Target, an AraC family ligand binding domain-containing protein from Actinomycetes: MPGGPQIRAWRPPLDGVAEVLHARFGEHAYPMHAHDTWTVLLVDDGAVRYDLDRHERGAFGDLVTLLPPRVPHNGTAARPGGFRKRVLYLEPALLPPRLIGAAVDTPAITDEPLHRLVSSVHKLVRTPGDEAAAEGMLALAVERLRVRLGDRAEAGW

Starting design, a 90-residue minibinder: MIVYVKNAEQFREGVKVAEELIKKVDIEPDYKKEIEERLEKNKKLLEEIEEELKELGKPKAVDLSGLGIGGENLFIAALAKNESVKKKKR

The two are predicted to dock like this:
């Protein structure tokens, strides 16, 4: 049975998160686009190939991918059978704009604790009632993102 | 949100697919209504720029109004239908 994309999208009652997207795509590609939010991408099944700032990149299971606001990017399945992703779209103010360059340069982050924090946010916002816990996990994830990218952006104090 | 629409055919197909997808997706009712309204605006936008897209012959940046990422994600997913691995010998 040919399935179109399976999509769940919502705006959680969680300050700093503009939207959450859970989606599974077949072998189709996301066209080039840009938006005002930071994109925190997890790819749980399959792999995504994407272009960012004229560089081809990959996103897959172990990675947390941070795409900066207003920088065009796309996405296509890198393997047969498609991919499954979970995305947090963060309000631009949640991370300092000085980190945009670092995210453009190295969007893929290998960091298991960060992956667990982001995954926990997704789990906690899936159903109503866990917003305080989700807020705490988001704060930890954002601080860890800031530290990981900030070390690269502030090589000289 | 800015989406780079390849051509008029892609945009038109995207509208069709988005109309079908909105019936099947798991979206909160109030948010779903907002997305449906934005889809209607995108259909009108298609009518306004269809000839320009045909004459341009290259991708055009299209500003989908607002920051309603859910609606734009449905539209983007619909536009993705035929973008797969066709880029092979260029």
């Amino acid at each position: 049975m040919p399935g179109g994309p399976q999509i769940r999208a919502w705006r959680p009652p969680l300050d700093g998160v503009a939207e959450v997207l859970h989606a599974r795509f077949g072998e189709h590609a996301y066209p080039m686009h840009a938006h005002d939010t930071w994109t925190v991408l997890l790819v749980d099944d399959g792999a995504v190939r994407y272009d960012l700032d004229r560089h081809e990149r990959g996103a897959f299971g172990d990675l947390v991918t941070l795409l900066p606001p207003r920088v065009p990017h796309n996405g296509t399945a890198a393997r047969p059978g498609g991919f499954r992703k979970r995305v947090l779209y963060l309000e631009p103010a949640l991370l300092p704009p000085r980190l945009i360059g670092a995210a453009v340069d190295t969007p893929a982050i290998t960091d298991e604790p960060l992956h667990r924090l982001v995954s926990s946010v997704h789990k906690l916002v899936r159903t109503p009632g866990d917003e305080a816990a989700a807020e705490g996990m988001l704060a930890l994830a954002v601080e860890r993102l800031r530290v990981r990218l900030g070390d690269r952006a502030e090589a000289g104090w | 949100m800015i989406v780079y629409v390849k051509n008029a055919e892609q945009f038109r197909e995207g509208v069709k697919v988005a109309e079908e997808l909105i019936k099947k997706v798991d979206i909160e009712p109030d948010y779903k209504k907002e997305i449906e309204e934005r889809l209607e605006k995108n259909k009108k936008l298609l009518e306004e720029i269809e000839e320009e897209l045909k004459e341009l012959g290259k991708p055009k940046a299209v500003d989908l109004s607002g920051l309603g990422i859910g609606g734009e994600n449905l539209f983007i997913a619909a536009l993705a239908k035929n973008e797969s691995v066709k880029k092979k010998k260029r």

The site combines target strand residues, including Ile7 to Trp10, Glu19 and Tyr89, with a loop running from His28 to Thr37. The binder's first strand pairs with this loop, its third helix lies across the site, and its second helix and the preceding loop meet target Ile7 to Arg11. All complexes are modeled, and all binding outcomes are predictions drawn from them, not measurements. Mutated residues belong to the binder throughout.

## Round 1: Glu19Phe/Ser84Ala

Binder Glu19, in helix 1, has no steady target contact, while Ser84, in helix 3, rests against target Glu27. Glu19Phe/Ser84Ala appears to improve predicted binding greatly and becomes the working design.

Phe19 also stays off the target, and Ala84 only grazes Glu27. Elsewhere, binder Met1 and Val3 gain packing on target His33 and Pro31, and binder Asp26 gains a backbone hydrogen bond to target Ala9. The binder may sit better overall, but neither mutation can be credited alone.

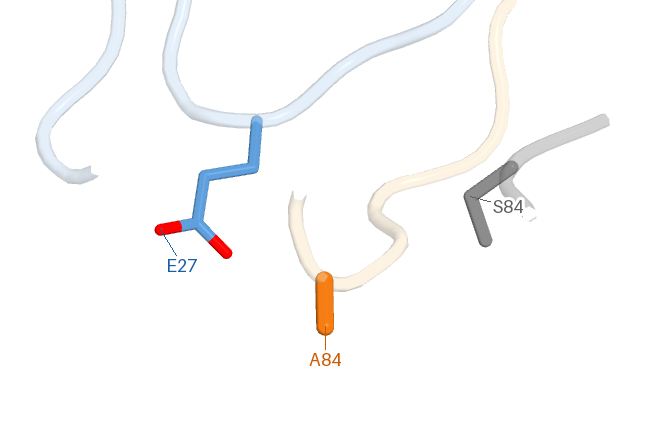
Ser84Ala near target Glu27, with the old binder laid onto the new pose; the old side chain is gray, the new one orange and target residues blue. Here and below, any dashes link polar atoms that lie close in one sampled model; a bond that most other predictions lack is treated as absent in the text.

## Round 2: Ile69Pro

Ile69, in helix 3, packs against target Glu19 and Tyr89. The Ile69Pro variant is predicted to bind worse and is set aside.

Pro69 scarcely reaches Glu19, and backbone hydrogen bonds to target Ala9, Glu27 and Ala29 disappear elsewhere. Proline probably fills the space poorly and may strain the local backbone.

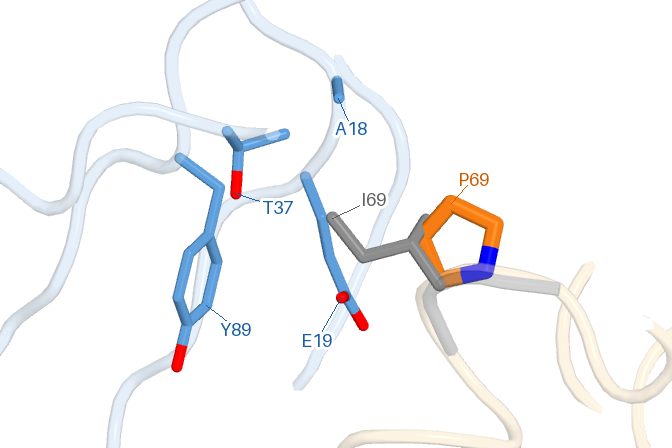
Ile69Pro with target Ala18, Glu19, Thr37 and Tyr89.

## Round 3: Met1Gln/Glu34Asp

The N-terminal Met1 lies against target His33 and His35, and Glu34, in helix 2, forms a salt bridge with target Arg11. Given Met1Gln/Glu34Asp, predicted binding drops sharply, and the pair is discarded.

The variant cannot be placed reliably on the target. Glutamine is more polar than methionine and aspartate is shorter than glutamate, so either could be responsible.

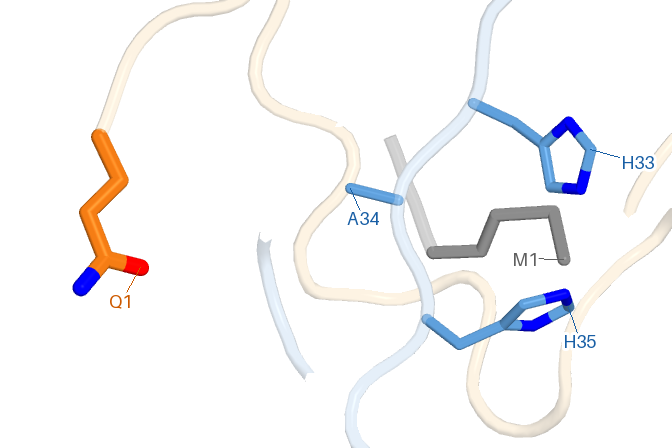
Met1Gln near target His33, Ala34 and His35, with the variant laid onto the earlier design's pose.

## Round 4: Met1Ile

Met1, which contacts target His33 and His35, now changes alone. Predicted affinity with Met1Ile is severely compromised, so methionine stays.

Again no dependable binding arrangement emerges. Since isoleucine is also hydrophobic, the histidines may require methionine's particular combination of a long, flexible, nonpolar chain and a polarizable sulfur.

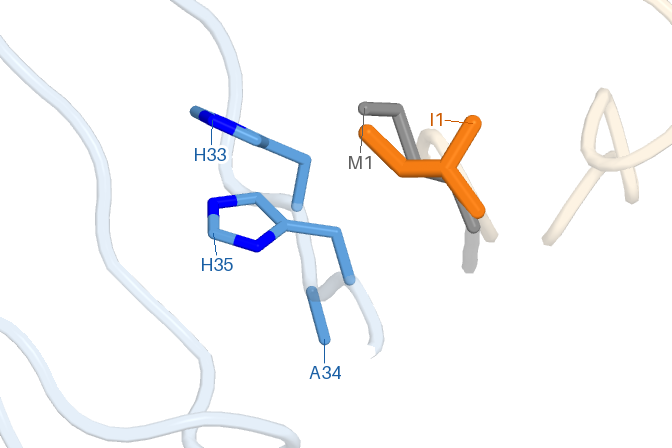
Met1Ile with target His33, Ala34 and His35.

## Round 5: Lys81His

Lys81, in helix 3, makes a backbone hydrogen bond to target Ala29. With Lys81His, predicted binding improves, and the mutation joins the working design.

His81 packs against target Gly4, Pro5 and His28 and hydrogen bonds to His28. Binder Ala84 also reaches His28, and binder Glu28 gains a backbone bond to target Ala9, although two other contacts lapse. The imidazole likely suits this spot by offering both a flat packing face and a polar edge.

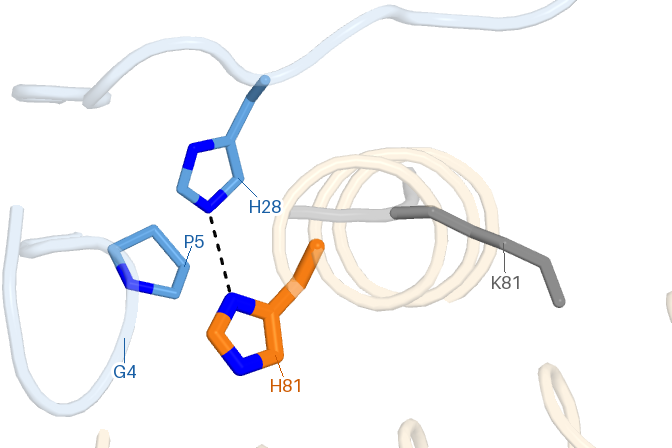
Lys81His with target Gly4, Pro5 and His28, the old binder laid onto the new pose.

## Round 6: Ile69Pro

In the updated working design, Ile69 touches target Ala18 as well as Glu19 and Tyr89. Ile69Pro appears to impair predicted binding severely and is not kept.

Proline retains only a marginal contact with Glu19, and the new bond between binder Glu28 and target Ala9 is lost. Reduced packing is again the likely cause.

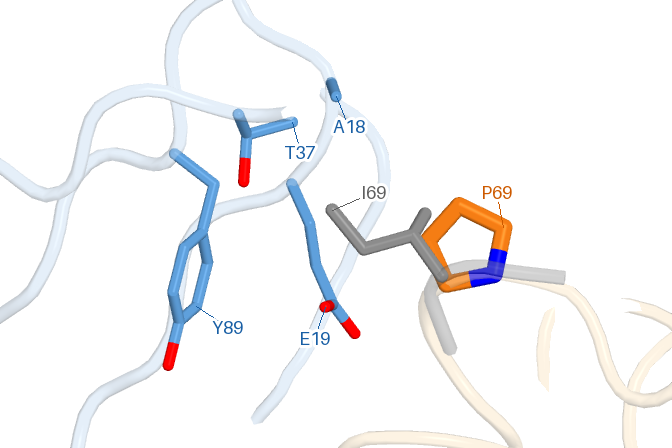
Ile69Pro beside target Ala18, Glu19, Thr37 and Tyr89.

## Round 7: Glu34Ala

Glu34 pairs its negative charge with target Arg11. The Glu34Ala variant is predicted to bind far worse, so glutamate remains.

Ala34 makes no lasting contact, and nearby binder Tyr31 loses its hydrogen bond to target Glu19. The salt bridge may both attract the target and hold helix 2 in position.

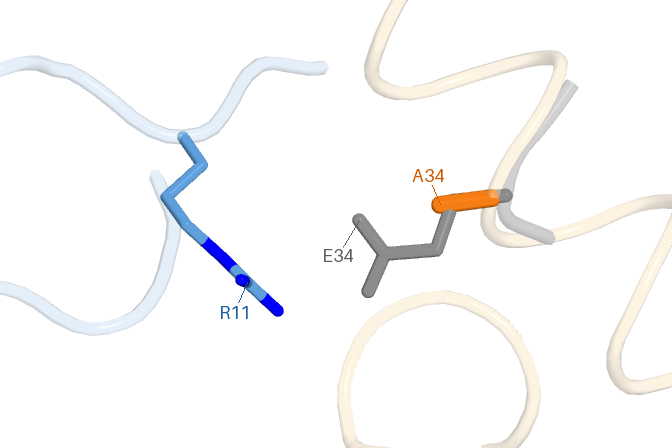
Glu34Ala with target Arg11.

## Round 8: Leu21Phe

Leu21, in helix 1, rests on target Pro5. Given Leu21Phe, computed binding drops, and the working design is unchanged.

Phe21 still packs on Pro5, so the contacts do not explain the decline. The larger, rigid ring may simply fit less comfortably.

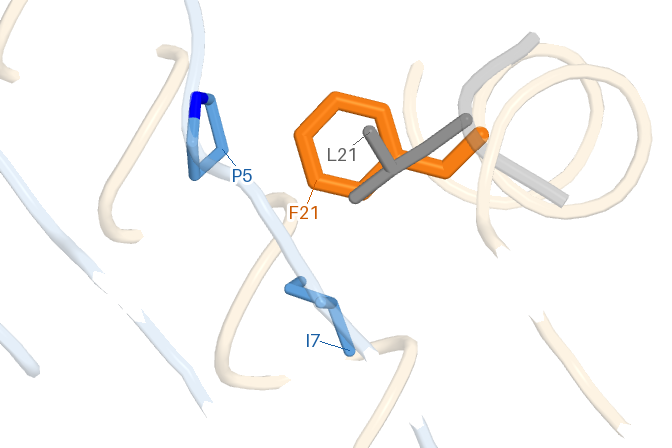
Leu21Phe with target Pro5 and Ile7.

## Round 9: Asp26Lys

Asp26, in the loop after helix 1, makes backbone hydrogen bonds to target Ile7 and Ala9, and both packs against and forms a salt bridge with target Arg8. Predicted affinity with Asp26Lys is compromised, and the mutation is dropped.

Lys26 preserves the backbone bonds and packing but loses the salt bridge, while binder Ile69 loses contact with target Tyr89. Placing a positive charge beside Arg8 probably turns an attraction into a repulsion.

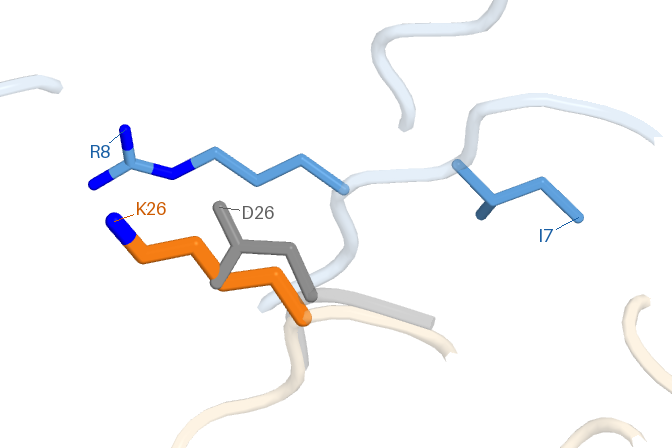
Asp26Lys with target Ile7 and Arg8.

## Round 10: Ile22Leu

Ile22, in helix 1, has no regular contact with the target. With Ile22Leu, predicted binding improves, and the mutation is carried forward.

Leu22 does not engage the target either, and binder Ile76 loses its packing on target Pro31, so the contacts leave the gain unexplained. Leucine favors helices more than isoleucine does and may steady the binder's fold.

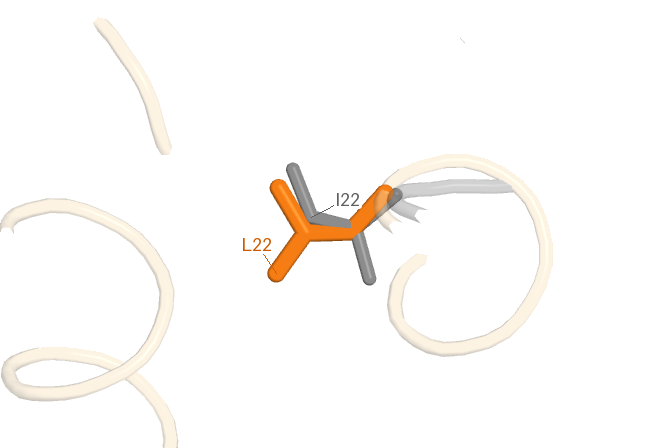
Ile22Leu, with no target residue close enough to be drawn.

## Round 11: Phe75Leu/Leu79Ile

Both positions lie in helix 3, where Phe75 makes no steady target contact and Leu79 packs on target Pro31. Phe75Leu/Leu79Ile appears to leave predicted binding about the same and is not adopted.

Leu75 stays clear of the target, and Ile79 maintains the Pro31 contact. The proline ring seems to accept either aliphatic side chain.

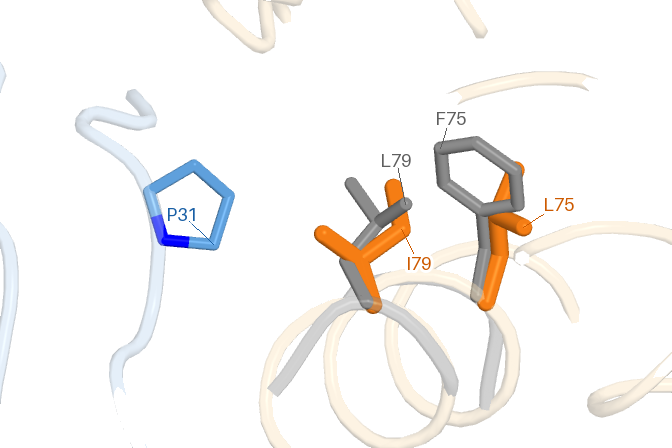
Phe75Leu/Leu79Ile with target Pro31.

## Round 12: Asp30Glu/Ile69Pro

Asp30, in helix 2, has no persistent target partner, whereas Ile69 contacts target Ala18, Glu19 and Tyr89. The Asp30Glu/Ile69Pro variant is expected to bind much worse and is discarded.

Glu30 adds no contact, and Pro69 only brushes Glu19. The earlier rounds suggest that proline could account for the loss, though the effect of Asp30Glu is not isolated.

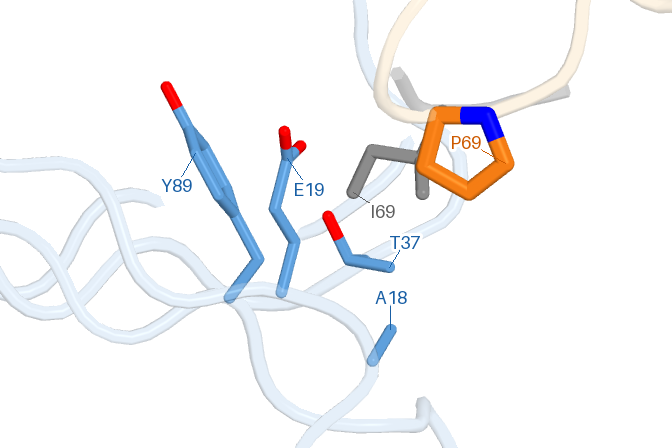
Ile69Pro near target Ala18, Glu19, Thr37 and Tyr89.

## Round 13: Ile76Asn/Ala80Arg

On one face of helix 3, Ile76 packs against target Tyr30 and His33, and Ala80 against target His28, Ala29 and Tyr30. Given Ile76Asn/Ala80Arg, predicted binding drops steeply, and neither mutation is kept.

The modeled complex is too uncertain to assign contacts. Asparagine removes a hydrophobic surface, and arginine puts bulk and charge where a methyl group sat. Either could plausibly dislodge the helix from the target loop.

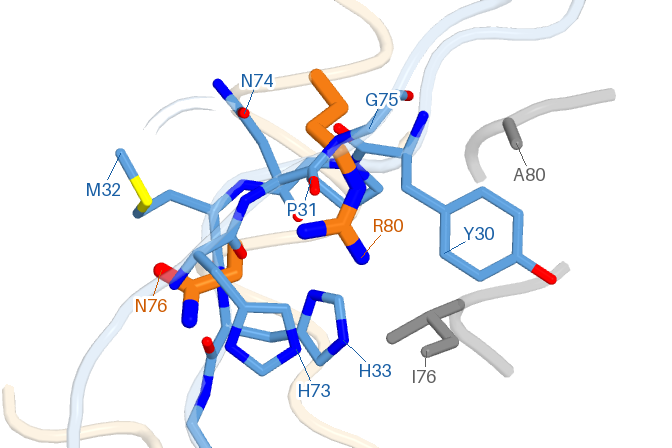
Ile76Asn/Ala80Arg near target Tyr30 to Ala34 and His73 to Gly75, with the variant laid onto the earlier design's pose.

## Round 14: Met1Ile/Ile69Phe

Met1 contacts target His33 and His35, and Ile69 contacts target Ala18, Glu19 and Tyr89. Predicted affinity with Met1Ile/Ile69Phe is heavily compromised, so the working design stands.

No trustworthy placement is found. Met1Ile alone had the same effect, so this round says little about phenylalanine at position 69.

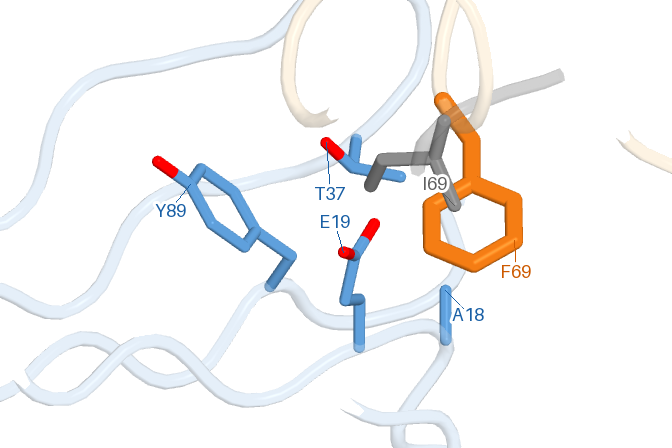
Ile69Phe with target Ala18, Glu19, Thr37 and Tyr89.

## Round 15: Lys16Glu/Leu79Ile

Lys16, in helix 1, has no steady target contact, and Leu79 rests on target Pro31. With Lys16Glu/Leu79Ile, predicted binding improves, and both mutations enter the working design.

Glu16 remains off the target, Ile79 keeps the Pro31 contact, and binder Ile76 regains its own packing on Pro31. Leu79Ile brought no gain when paired with Phe75Leu, which hints at a role for the charge reversal, but neither mutation is tested alone.

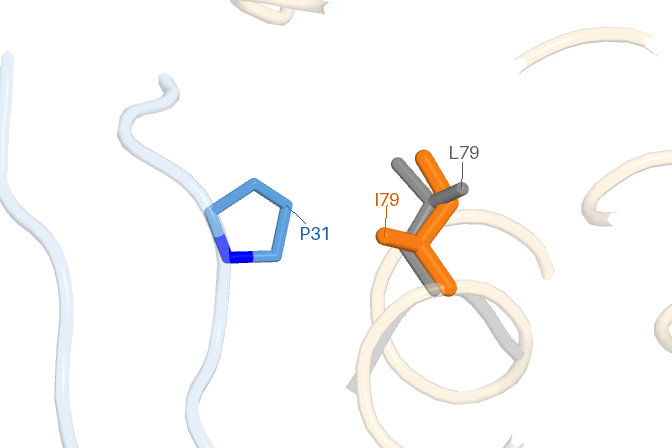
Leu79Ile with target Pro31.

## Round 16: Glu34Asn

Glu34 still forms its salt bridge with target Arg11. Glu34Asn appears to impair predicted binding greatly and is set aside.

The shorter, neutral Asn34 hardly meets Arg11. Packing on target Ala9 and Ala18 also lapses, although binder Ala80 gains contact with target Ala29. Together with the alanine result, this suggests that the position needs a charge that reaches the arginine, and that polarity alone is insufficient.

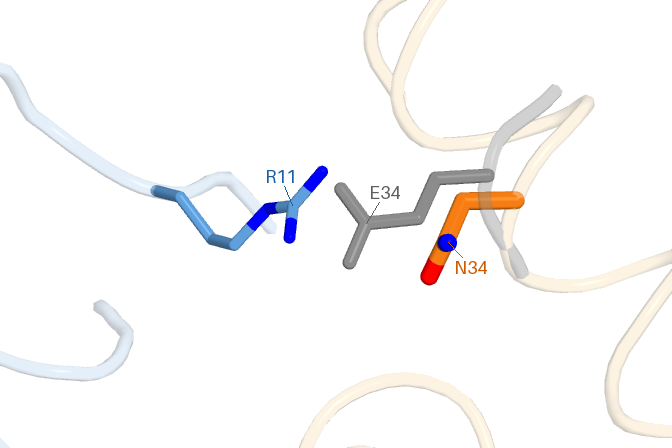
Glu34Asn with target Arg11.

## Round 17: Leu56Pro/Ile69Pro

Leu56, in helix 2, makes no steady target contact, while Ile69 packs on target Ala18, Glu19 and Tyr89. The Leu56Pro/Ile69Pro variant is predicted to bind worse and is not retained.

Pro56 adds no contact, and Pro69 only skims Ala18 and Glu19. The lost packing matches the other Ile69Pro variants, although a second proline could also disturb helix 2.

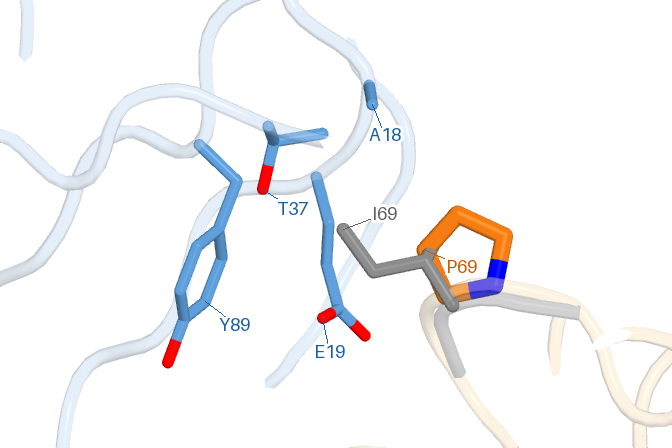
Ile69Pro alongside target Ala18, Glu19, Thr37 and Tyr89.

## Final design and site preferences

The best design comes from round 15 and carries Lys16Glu/Glu19Phe/Ile22Leu/Leu79Ile/Lys81His/Ser84Ala. It is predicted to bind far better than the starting design, with a confidently modeled interface.

Final sequence: MIVYVKNAEQFREGVEVAFELLKKVDIEPDYKKEIEERLEKNKKLLEEIEEELKELGKPKAVDLSGLGIGGENLFIAAIAHNEAVKKKKR

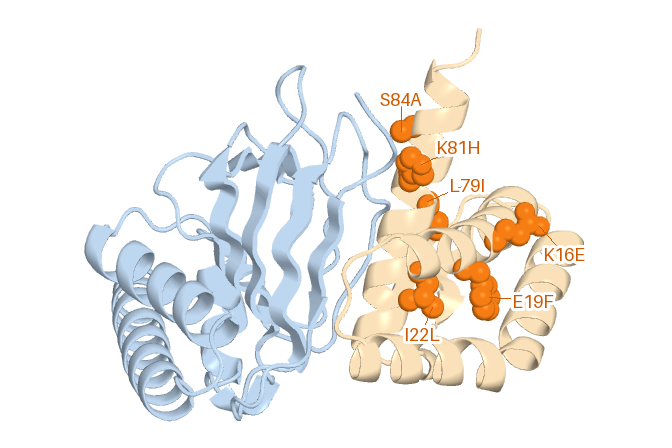
The final complex, with the target pale blue, the binder pale orange and side chains that differ from the start shown as orange spheres.

The predictions favor a binder with methionine at position 1 against target His33 and His35, and acidic side chains facing the two target arginines: Asp26 for Arg8 and Glu34 for Arg11. Backbone pairing with target Ile7, Ala9, Met32 and Ala34, and binder Tyr31 against target Ala9 to Arg11 and Glu19, complete this part of the modeled interface.

Along helix 3, they favor isoleucine at 69 against target Ala18, Glu19 and Tyr89, leucine or isoleucine at 79 on target Pro31, and histidine at 81 beside target Pro5 and His28. Hydrophobic Ile76 and small Ala80 also appear to suit target Tyr30, though they are tested only together. Positions 16, 19 and 22 change in improved designs without touching the target, so the binder's own fold may matter too.

The changes to avoid, on these predictions, are isoleucine at 1, phenylalanine at 21, a positive charge at 26, a neutral residue at 34, proline at 69, and the combinations Met1Gln/Glu34Asp and Ile76Asn/Ala80Arg.